# Fitting a minibinder to a YchJ-like protein

The target was a protein from Actinomycetes that contains a YchJ-like middle NTF2-like domain. Its binding site consisted mostly of β-strands, which offered exposed backbone, aromatic side chains and several acidic residues, and it extended to the end of the chain.

Target sequence: MSFGAVSPSRGRRPAPGSRCVCGSGDAFAACCGPVLDGEAAPTAEALMRSRYSAFALGDAAHLLASWHPATRPDRLELDAQTDWRGLEILSTEQGRAGDTRGVVSFRARWADRSSGDRGVLAETSRFRLVDGRWTYLDGVVDRRSV

The starting binder, 69 residues long: MLKKVYIFYQLEEDGTIYMRKTSYLIEEKDIDKIKVVSVKFEDKTYELDLDTGKSSDADLRPIGFIVVQ

The predicted pose of the binder on its target:
């Protein structure tokens, strides 16, 4: 019996020439697009931006593919009631060429589709280089994002 | 004063992680005192301990806590 006939969602793609949803100021095709299409992110920050874009676009497949093997789930279902409305990178530690570890702290703006409520989620995320590719290990969410 | 707070959490069941959030109305003076919250997923209710990150059911794993508006 064949297993795995159902693939995870690849989400939506922005219109050609759109600015990247990660807020870098670059075109999507020159920022997160190639990483979402499978290119290795050059830094932990670039991976983090691509993972944010995946959340915003509903691309669960990229989230799974970029997850560290030790922490990766078999399947992921995103919250259809959460719209991600912006990303701000606060700081990075390491995560560059020559590093094997990286830390990225960020704020992500969200809106709840049913209520229209809005808020900010702040997280510090850890990244590891595995077989030449940056991967997401885990993160700590700021309990009070003011 | 009443405030709405959100809890972001995940549920892991049969190798699937479900990412979700829920909200509560609470007096502002009590926000730092929130310790256990109830979340409903499908037809089950789970209790999350926000201090320990544990739940009443081992298949529920919190990944985020309170986000105040």
């Amino acid at each position: 019996m064949s297993f795995g006939a159902v693939s995870p969602s690849r989400g939506r793609r922005p219109a050609p020439g759109s600015r990247c949803v990660c807020g870098s100021g670059d075109a999507f095709a020159a920022c997160c697009g190639p990483v979402l299409d499978g290119e290795a992110a050059p830094t932990a920050e670039a991976l983090m931006r691509s993972r944010y874009s995946a959340f915003a676009l509903g691309d669960a497949a990229h989230l799974l593919a970029s997850w560290h093997p030790a922490t990766r789930p078999d399947r992921l279902e995103l919250d259809a009631q959460t719209d991600w409305r912006g990303l701000e990178i606060l700081s990075t530690e390491q995560g560059r060429a020559g590093d094997t570890r990286g830390v990225v702290s960020f704020r992500a703006r969200w809106a709840d589709r049913s209520s229209g409520d809005r808020g900010v989620l702040a997280e510090t995320s850890r990244f590891r280089l595995v077989d030449g590719r940056w991967t997401y290990l885990d993160g700590v969410v700021d309990r009070r994002s003011v | 004063m009443l405030k709405k707070v959100y809890i972001f959490y995940q549920l892991e069941e049969d190798g699937t992680i479900y990412m979700r959030k829920t909200s509560y109305l609470i007096e502002e003076k009590d926000i730092d005192k929130i310790k256990v919250v109830s979340v409903k997923f499908e037809d089950k209710t789970y209790e999350l301990d926000l201090d320990t990150g544990k739940s009443s059911d081992a298949d529920l794993r919190p990944i985020g806590f309170i986000v105040v508006q």

In the starting model, binder strand 2 paired backbone to backbone with the target around R75 and E77. On binder strand 1, Y6 and F8 lay against target W110, while binder K4 and K21 formed salt bridges with target aspartates.

All structures and outcomes here came from computation, with no affinity measured. A script made each candidate by applying one or more swaps to the running best.

## Strand 5 and the paired strand edge

The first candidate, I66S, was predicted to strengthen binding. On binder strand 5, the isoleucine had only grazed target residues D142 to S145. The serine sat elsewhere, resting against target W110 and hydrogen bonding to both that residue and the backbone of target V120. Binder F65 and V68 picked up contacts with target R143 and D117, respectively, although others were lost, including a salt bridge from binder D32 to target R144. A small polar side chain probably let the strand settle where it could make hydrogen bonds. I66S was carried forward.

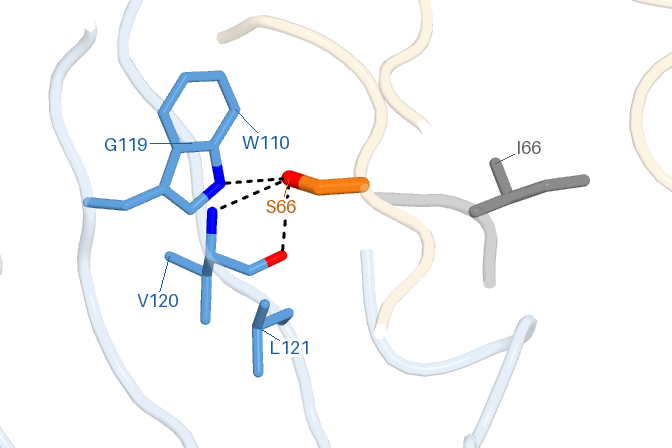
I66S near target W110, V120 and L121, with the old binder laid onto the new pose, the old side chain gray, the new one orange and target residues blue. The close-ups each come from a single predicted structure, whose polar contacts are dashed; the text follows the consensus of the predictions, so the two can differ.

I17L, on strand 2, left predicted binding about the same. Leucine touched target W67, P73 and L76 as isoleucine had, and kept the backbone hydrogen bonds to target R75 and E77. The two similarly sized hydrophobic residues seemed interchangeable here, and the swap was not kept.

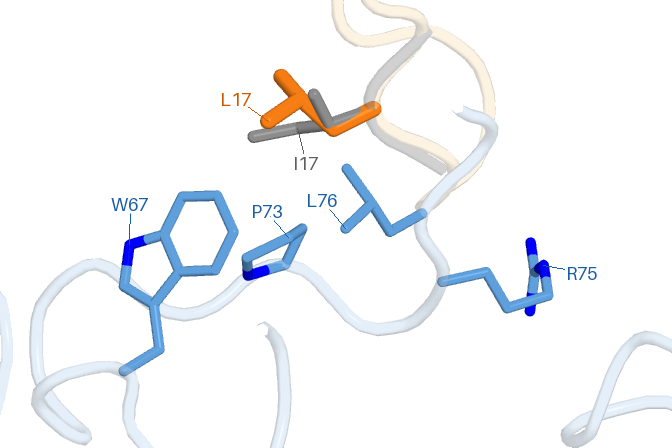
I17L beside target W67, P73, R75 and L76.

With F65I on strand 5, the binder was about as likely to bind as before, by the model. Isoleucine stayed against target R143, reached V146 and made a backbone hydrogen bond to S145. These extra contacts brought no clear benefit, so the running best stood.

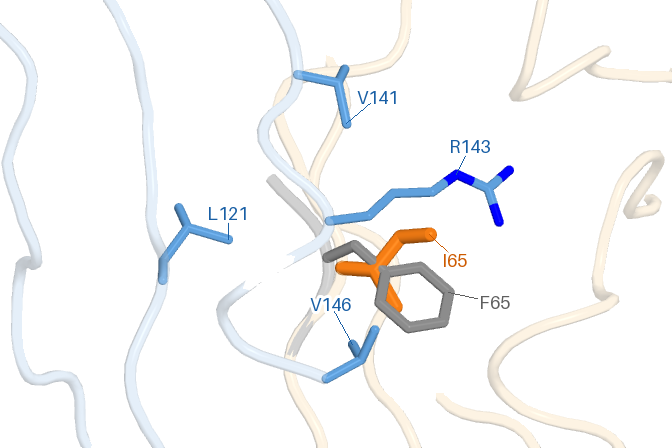
F65I with target L121, V141, R143 and V146.

F8P + I17L + G64A + V68K was predicted to weaken binding greatly. Binder F8 had nestled among target W84, W110 and L121, whereas proline met V141 instead. Neither A64 nor K68 on the binder held a stable contact, the pose shifted, and binder S66 lost its hold on target W110. Proline lacks both an aromatic ring and the backbone NH that strands use for pairing, which made it a plausible cause, but its effect was not isolated.

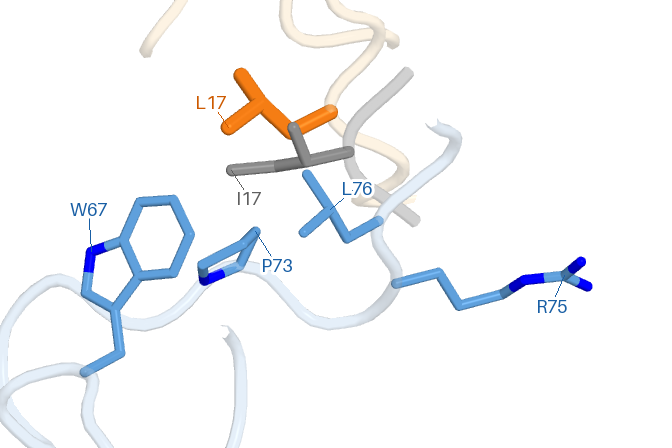
I17L, one of this candidate's swaps, near target W67, P73, R75 and L76.

F65M made little difference to predicted binding. Methionine only brushed target R143, where phenylalanine had rested, while binder M19 and P62 gained contacts with target L78 and V141, respectively. The aromatic ring at position 65 appeared dispensable, though the swap was not adopted.

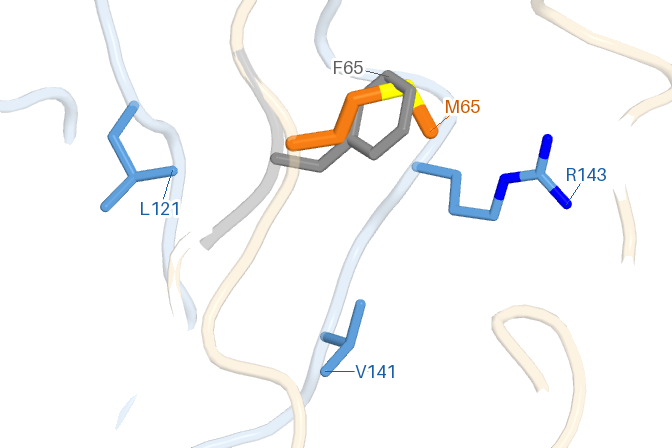
F65M with target L121, V141 and R143.

## The helix, the tail and strand 2

K33D, in binder helix 1, was neutral for predicted binding. The lysine had been at the fringe of target R143, and the aspartate found no lasting partner. A negative charge near arginine can form a salt bridge, but this position was probably too peripheral.

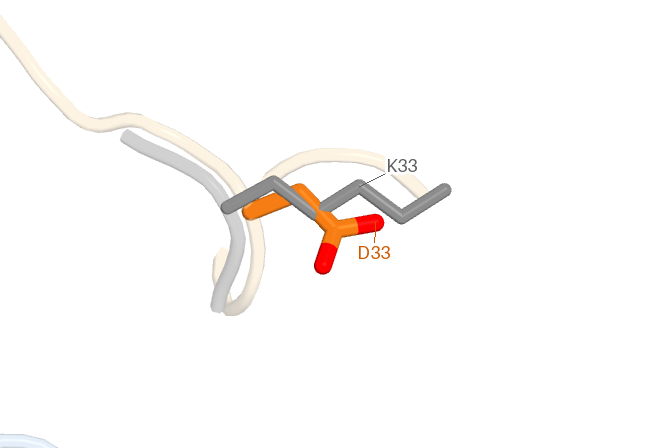
K33D, with no target residue close enough to be drawn.

I17K + S66L + V68E + Q69E made the design less likely to bind, by the model. Binder K17 preserved the contacts of isoleucine, but L66 gave up the serine's hydrogen bonds to target W110 and V120. In the binder's tail, V68 had touched target D117, and Q69 had paired with the backbone of target R118. Both glutamates lost those contacts. The missing hydroxyl and repulsion near target D117 were both reasonable explanations.

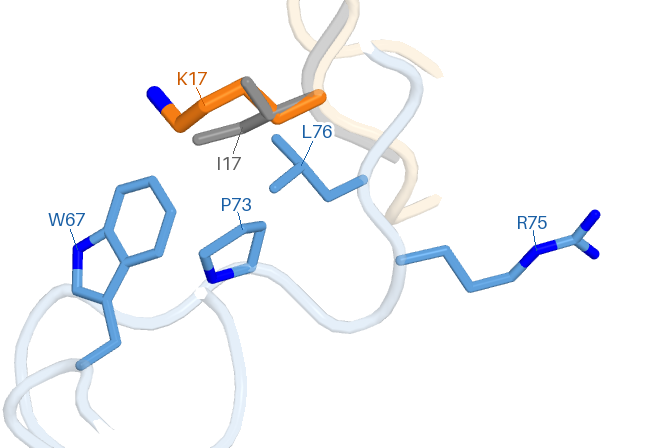
The I17K swap of this candidate, beside target W67, P73, R75 and L76.

G15S, in the loop before strand 2, was predicted neither to strengthen nor to weaken binding appreciably. Serine retained the backbone hydrogen bonds to target D74 and R75 and added some contact with D74. There seemed to be room for a small side chain, but little reward.

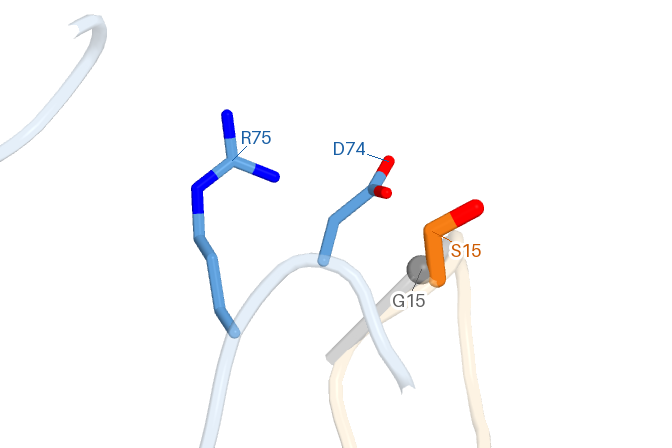
G15S next to target D74 and R75.

The candidate T16Y + R20N + P62S + G64L was far less likely to bind, by the model. On strand 2, tyrosine still leaned on target R75 but lost threonine's hydrogen bond. Asparagine, shorter than arginine and uncharged, lost both the salt bridge to target E77 and the hydrogen bond to its backbone. On strand 5, S62 had no stable partner, while L64 pressed against target L121 and E123. Lost polar contacts or crowding by the leucine may have been responsible.

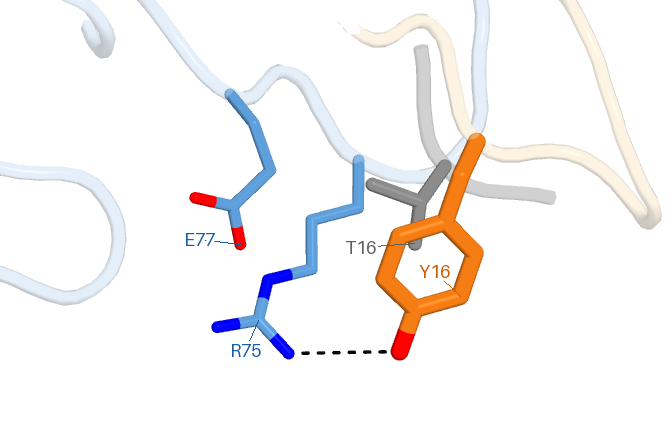
T16Y with target R75 and E77.

I17K alone left predicted binding essentially unchanged. Lysine kept the backbone pairing and lay against target W67, P73 and L76, presumably using the hydrocarbon part of its side chain. This suggested that the earlier candidate containing I17K had suffered mainly from its swaps at positions 66, 68 and 69.

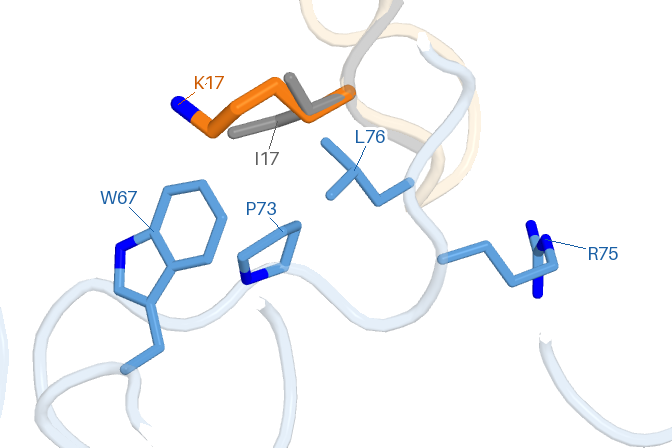
I17K beside target W67, P73, R75 and L76.

Y18H, also on strand 2, was about as likely to bind as the running best, by the model. Histidine lay against target E77 as tyrosine had and added a hydrogen bond to it. Such bonds compete with water, which may explain the lack of gain. The running best still carried only I66S.

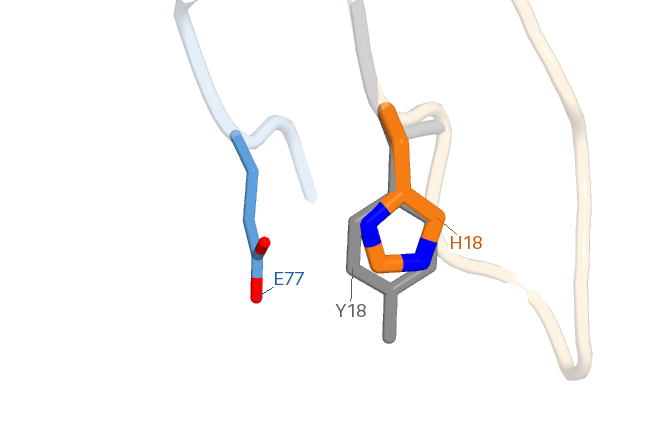
Y18H next to target E77.

## The aromatic patch and the target's C-terminus

Y6F + F8L + D32G + Q69F was predicted to weaken binding sharply. Without its hydroxyl, binder residue 6 still touched target W110 but no longer hydrogen bonded to S115 and D117. Binder L8 reached target W84 but fell short of W110 and L121. Binder G32 gained a backbone hydrogen bond to target R143, while F69 lost the pairing with target R118. Even conservative swaps had removed specific strand 1 contacts, which probably contributed, although no single swap could be blamed.

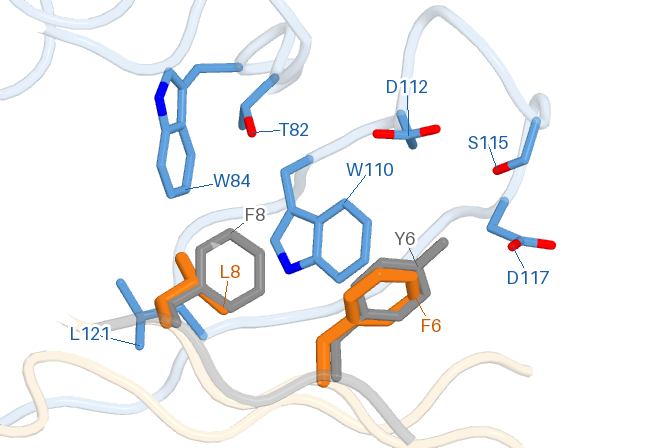
Y6F and F8L among target W84, W110, S115, D117 and L121.

I17L + D32K + K40T + F65I made the design more likely to bind, by the model. Binder L17 kept the same contacts, and position 40, on strand 3, had no stable target contact before or after. The main change came at the target's last residue, V146, which now met binder I31, K32 and I65. The backbone of I65 also hydrogen bonded to target S145.

Closer packing around the end of the target may have helped. I17L and F65I had each been neutral alone, so the gain could have come from the other swaps or from the combination. All four joined I66S in the running best.

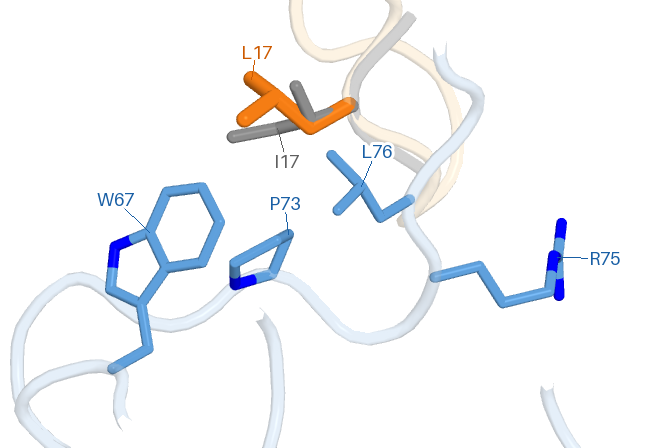
I17L from this combination, with target W67, P73, R75 and L76.

## Strands 1 and 2 and their acidic partners

F8Y + R20L + K21H + K32W was predicted to weaken binding severely. The model could not place this binder with confidence, so its new contacts were unknown. In the running best, R20 had formed a salt bridge with target E77, and K21 had done so with target D79 and D112. Removing both charges was a plausible cause, though the added hydroxyl at position 8 or the bulk at 32 could also have mattered.

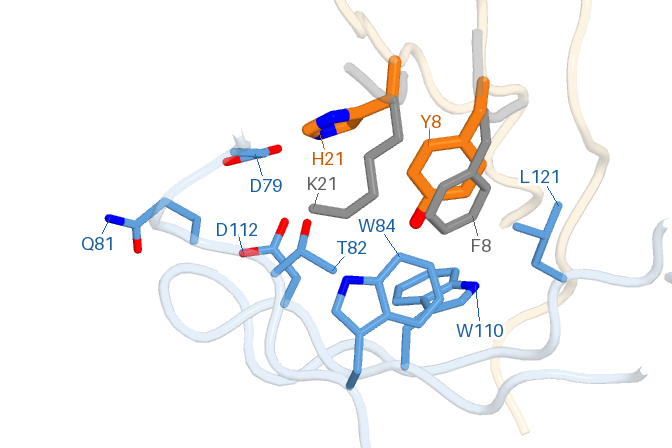
K21H and F8Y with target D79, W84, W110, D112 and L121.

With L17G + Y18W + R20M + V67A, the design became much less likely to bind, by the model. Again, no reliable pose emerged. Glycine removed the side chain that had covered target W67, P73 and L76, and its flexibility may have loosened strand 2. Methionine could not replace arginine's charge, tryptophan added bulk where tyrosine had met target E77, and alanine shortened a side chain that had touched target V146. These effects could not be separated.

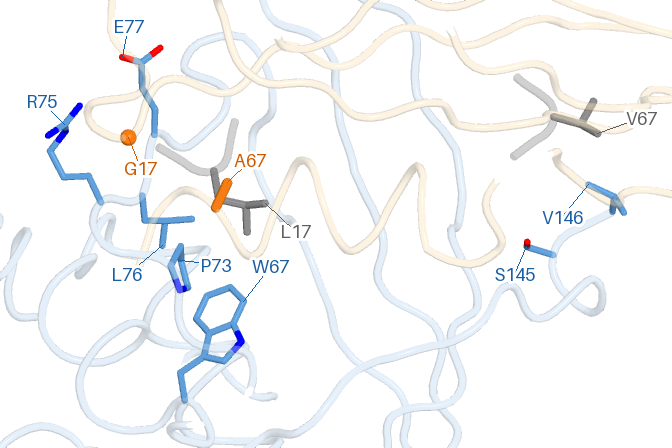
L17G and V67A, with the variant laid onto the earlier design's pose, near target W67, P73, L76, S145 and V146.

K21Y, on strand 2, was predicted to weaken binding. The lysine had bridged target D79 and D112, hydrogen bonded to T82 and the backbone of Q81, and rested on W110. Tyrosine still touched both aspartates and hydrogen bonded to D112, but lost the rest. This acidic pocket apparently preferred a flexible, positively charged side chain able to serve several partners at once. K21 stayed.

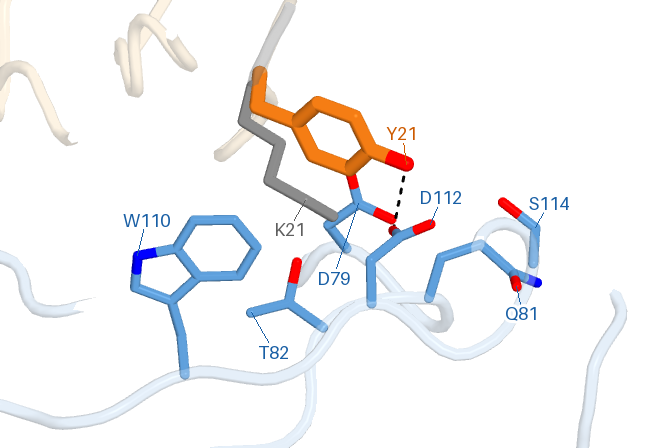
K21Y among target D79, Q81, T82, W110 and D112.

K4A + F8I + R61N + V68F left the design far less likely to bind, by the model. Its placement was too uncertain for contacts to explain the result. Previously, binder K4 and V68 had met target D117, F8 had covered the aromatic patch, and R61 had hydrogen bonded to the backbone of target G139. Losing a charge and a ring from strand 1 may have been costly, but neither was tested alone.

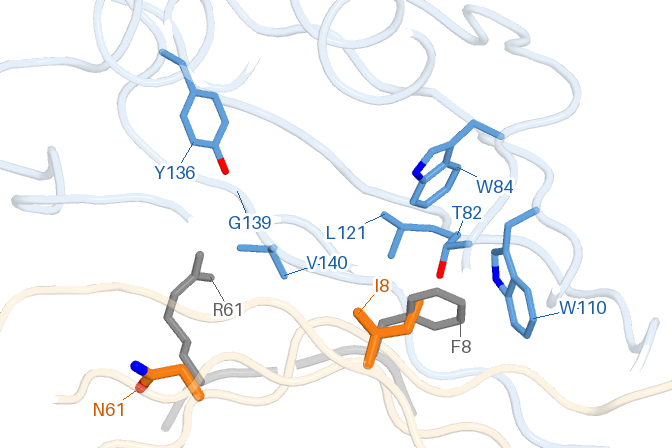
F8I and R61N with target W84, W110, L121 and G139.

## The whole interface

The overall best design carried I17L + D32K + K40T + F65I + I66S. It had a confidently predicted interface and was far more likely to bind than the starting design, by the model.

Its sequence: MLKKVYIFYQLEEDGTLYMRKTSYLIEEKDIKKIKVVSVTFEDKTYELDLDTGKSSDADLRPIGISVVQ

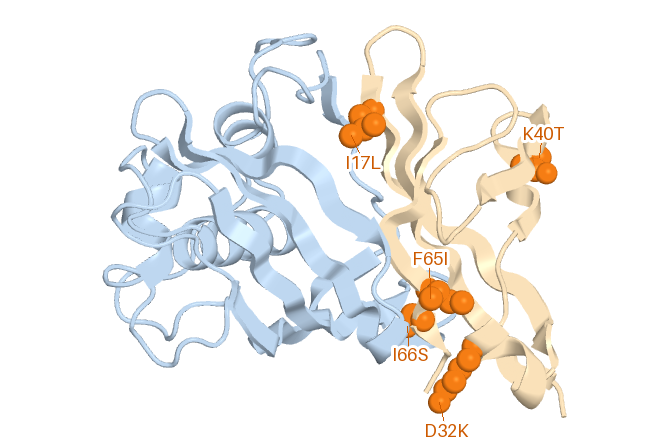
The final complex, with the target pale blue, the binder pale orange and side chains that differ from the start shown as orange spheres.

The predictions favored a binder whose residues 15 to 19 paired with the target backbone between D74 and D79. Binder position 17 accepted isoleucine, leucine or lysine, all of which offer hydrocarbon surface. The clearest side-chain preferences came from single swaps: lysine over tyrosine at binder position 21, between target D79 and D112, and serine over isoleucine at 66, beside target W110 and V120.

Combined swaps gave less direct support for a tyrosine at binder position 6, a phenylalanine at 8 against the target's tryptophans, and positive charges at 4 and 20 facing target D117 and E77. They also favored side chains at binder positions 31, 32 and 65 that could gather around target V146. With the same caution, the predictions argued against proline at 8 or glycine at 17, an acidic tail near target D117, and swaps that strip the binder of its salt bridges to the target's acidic residues.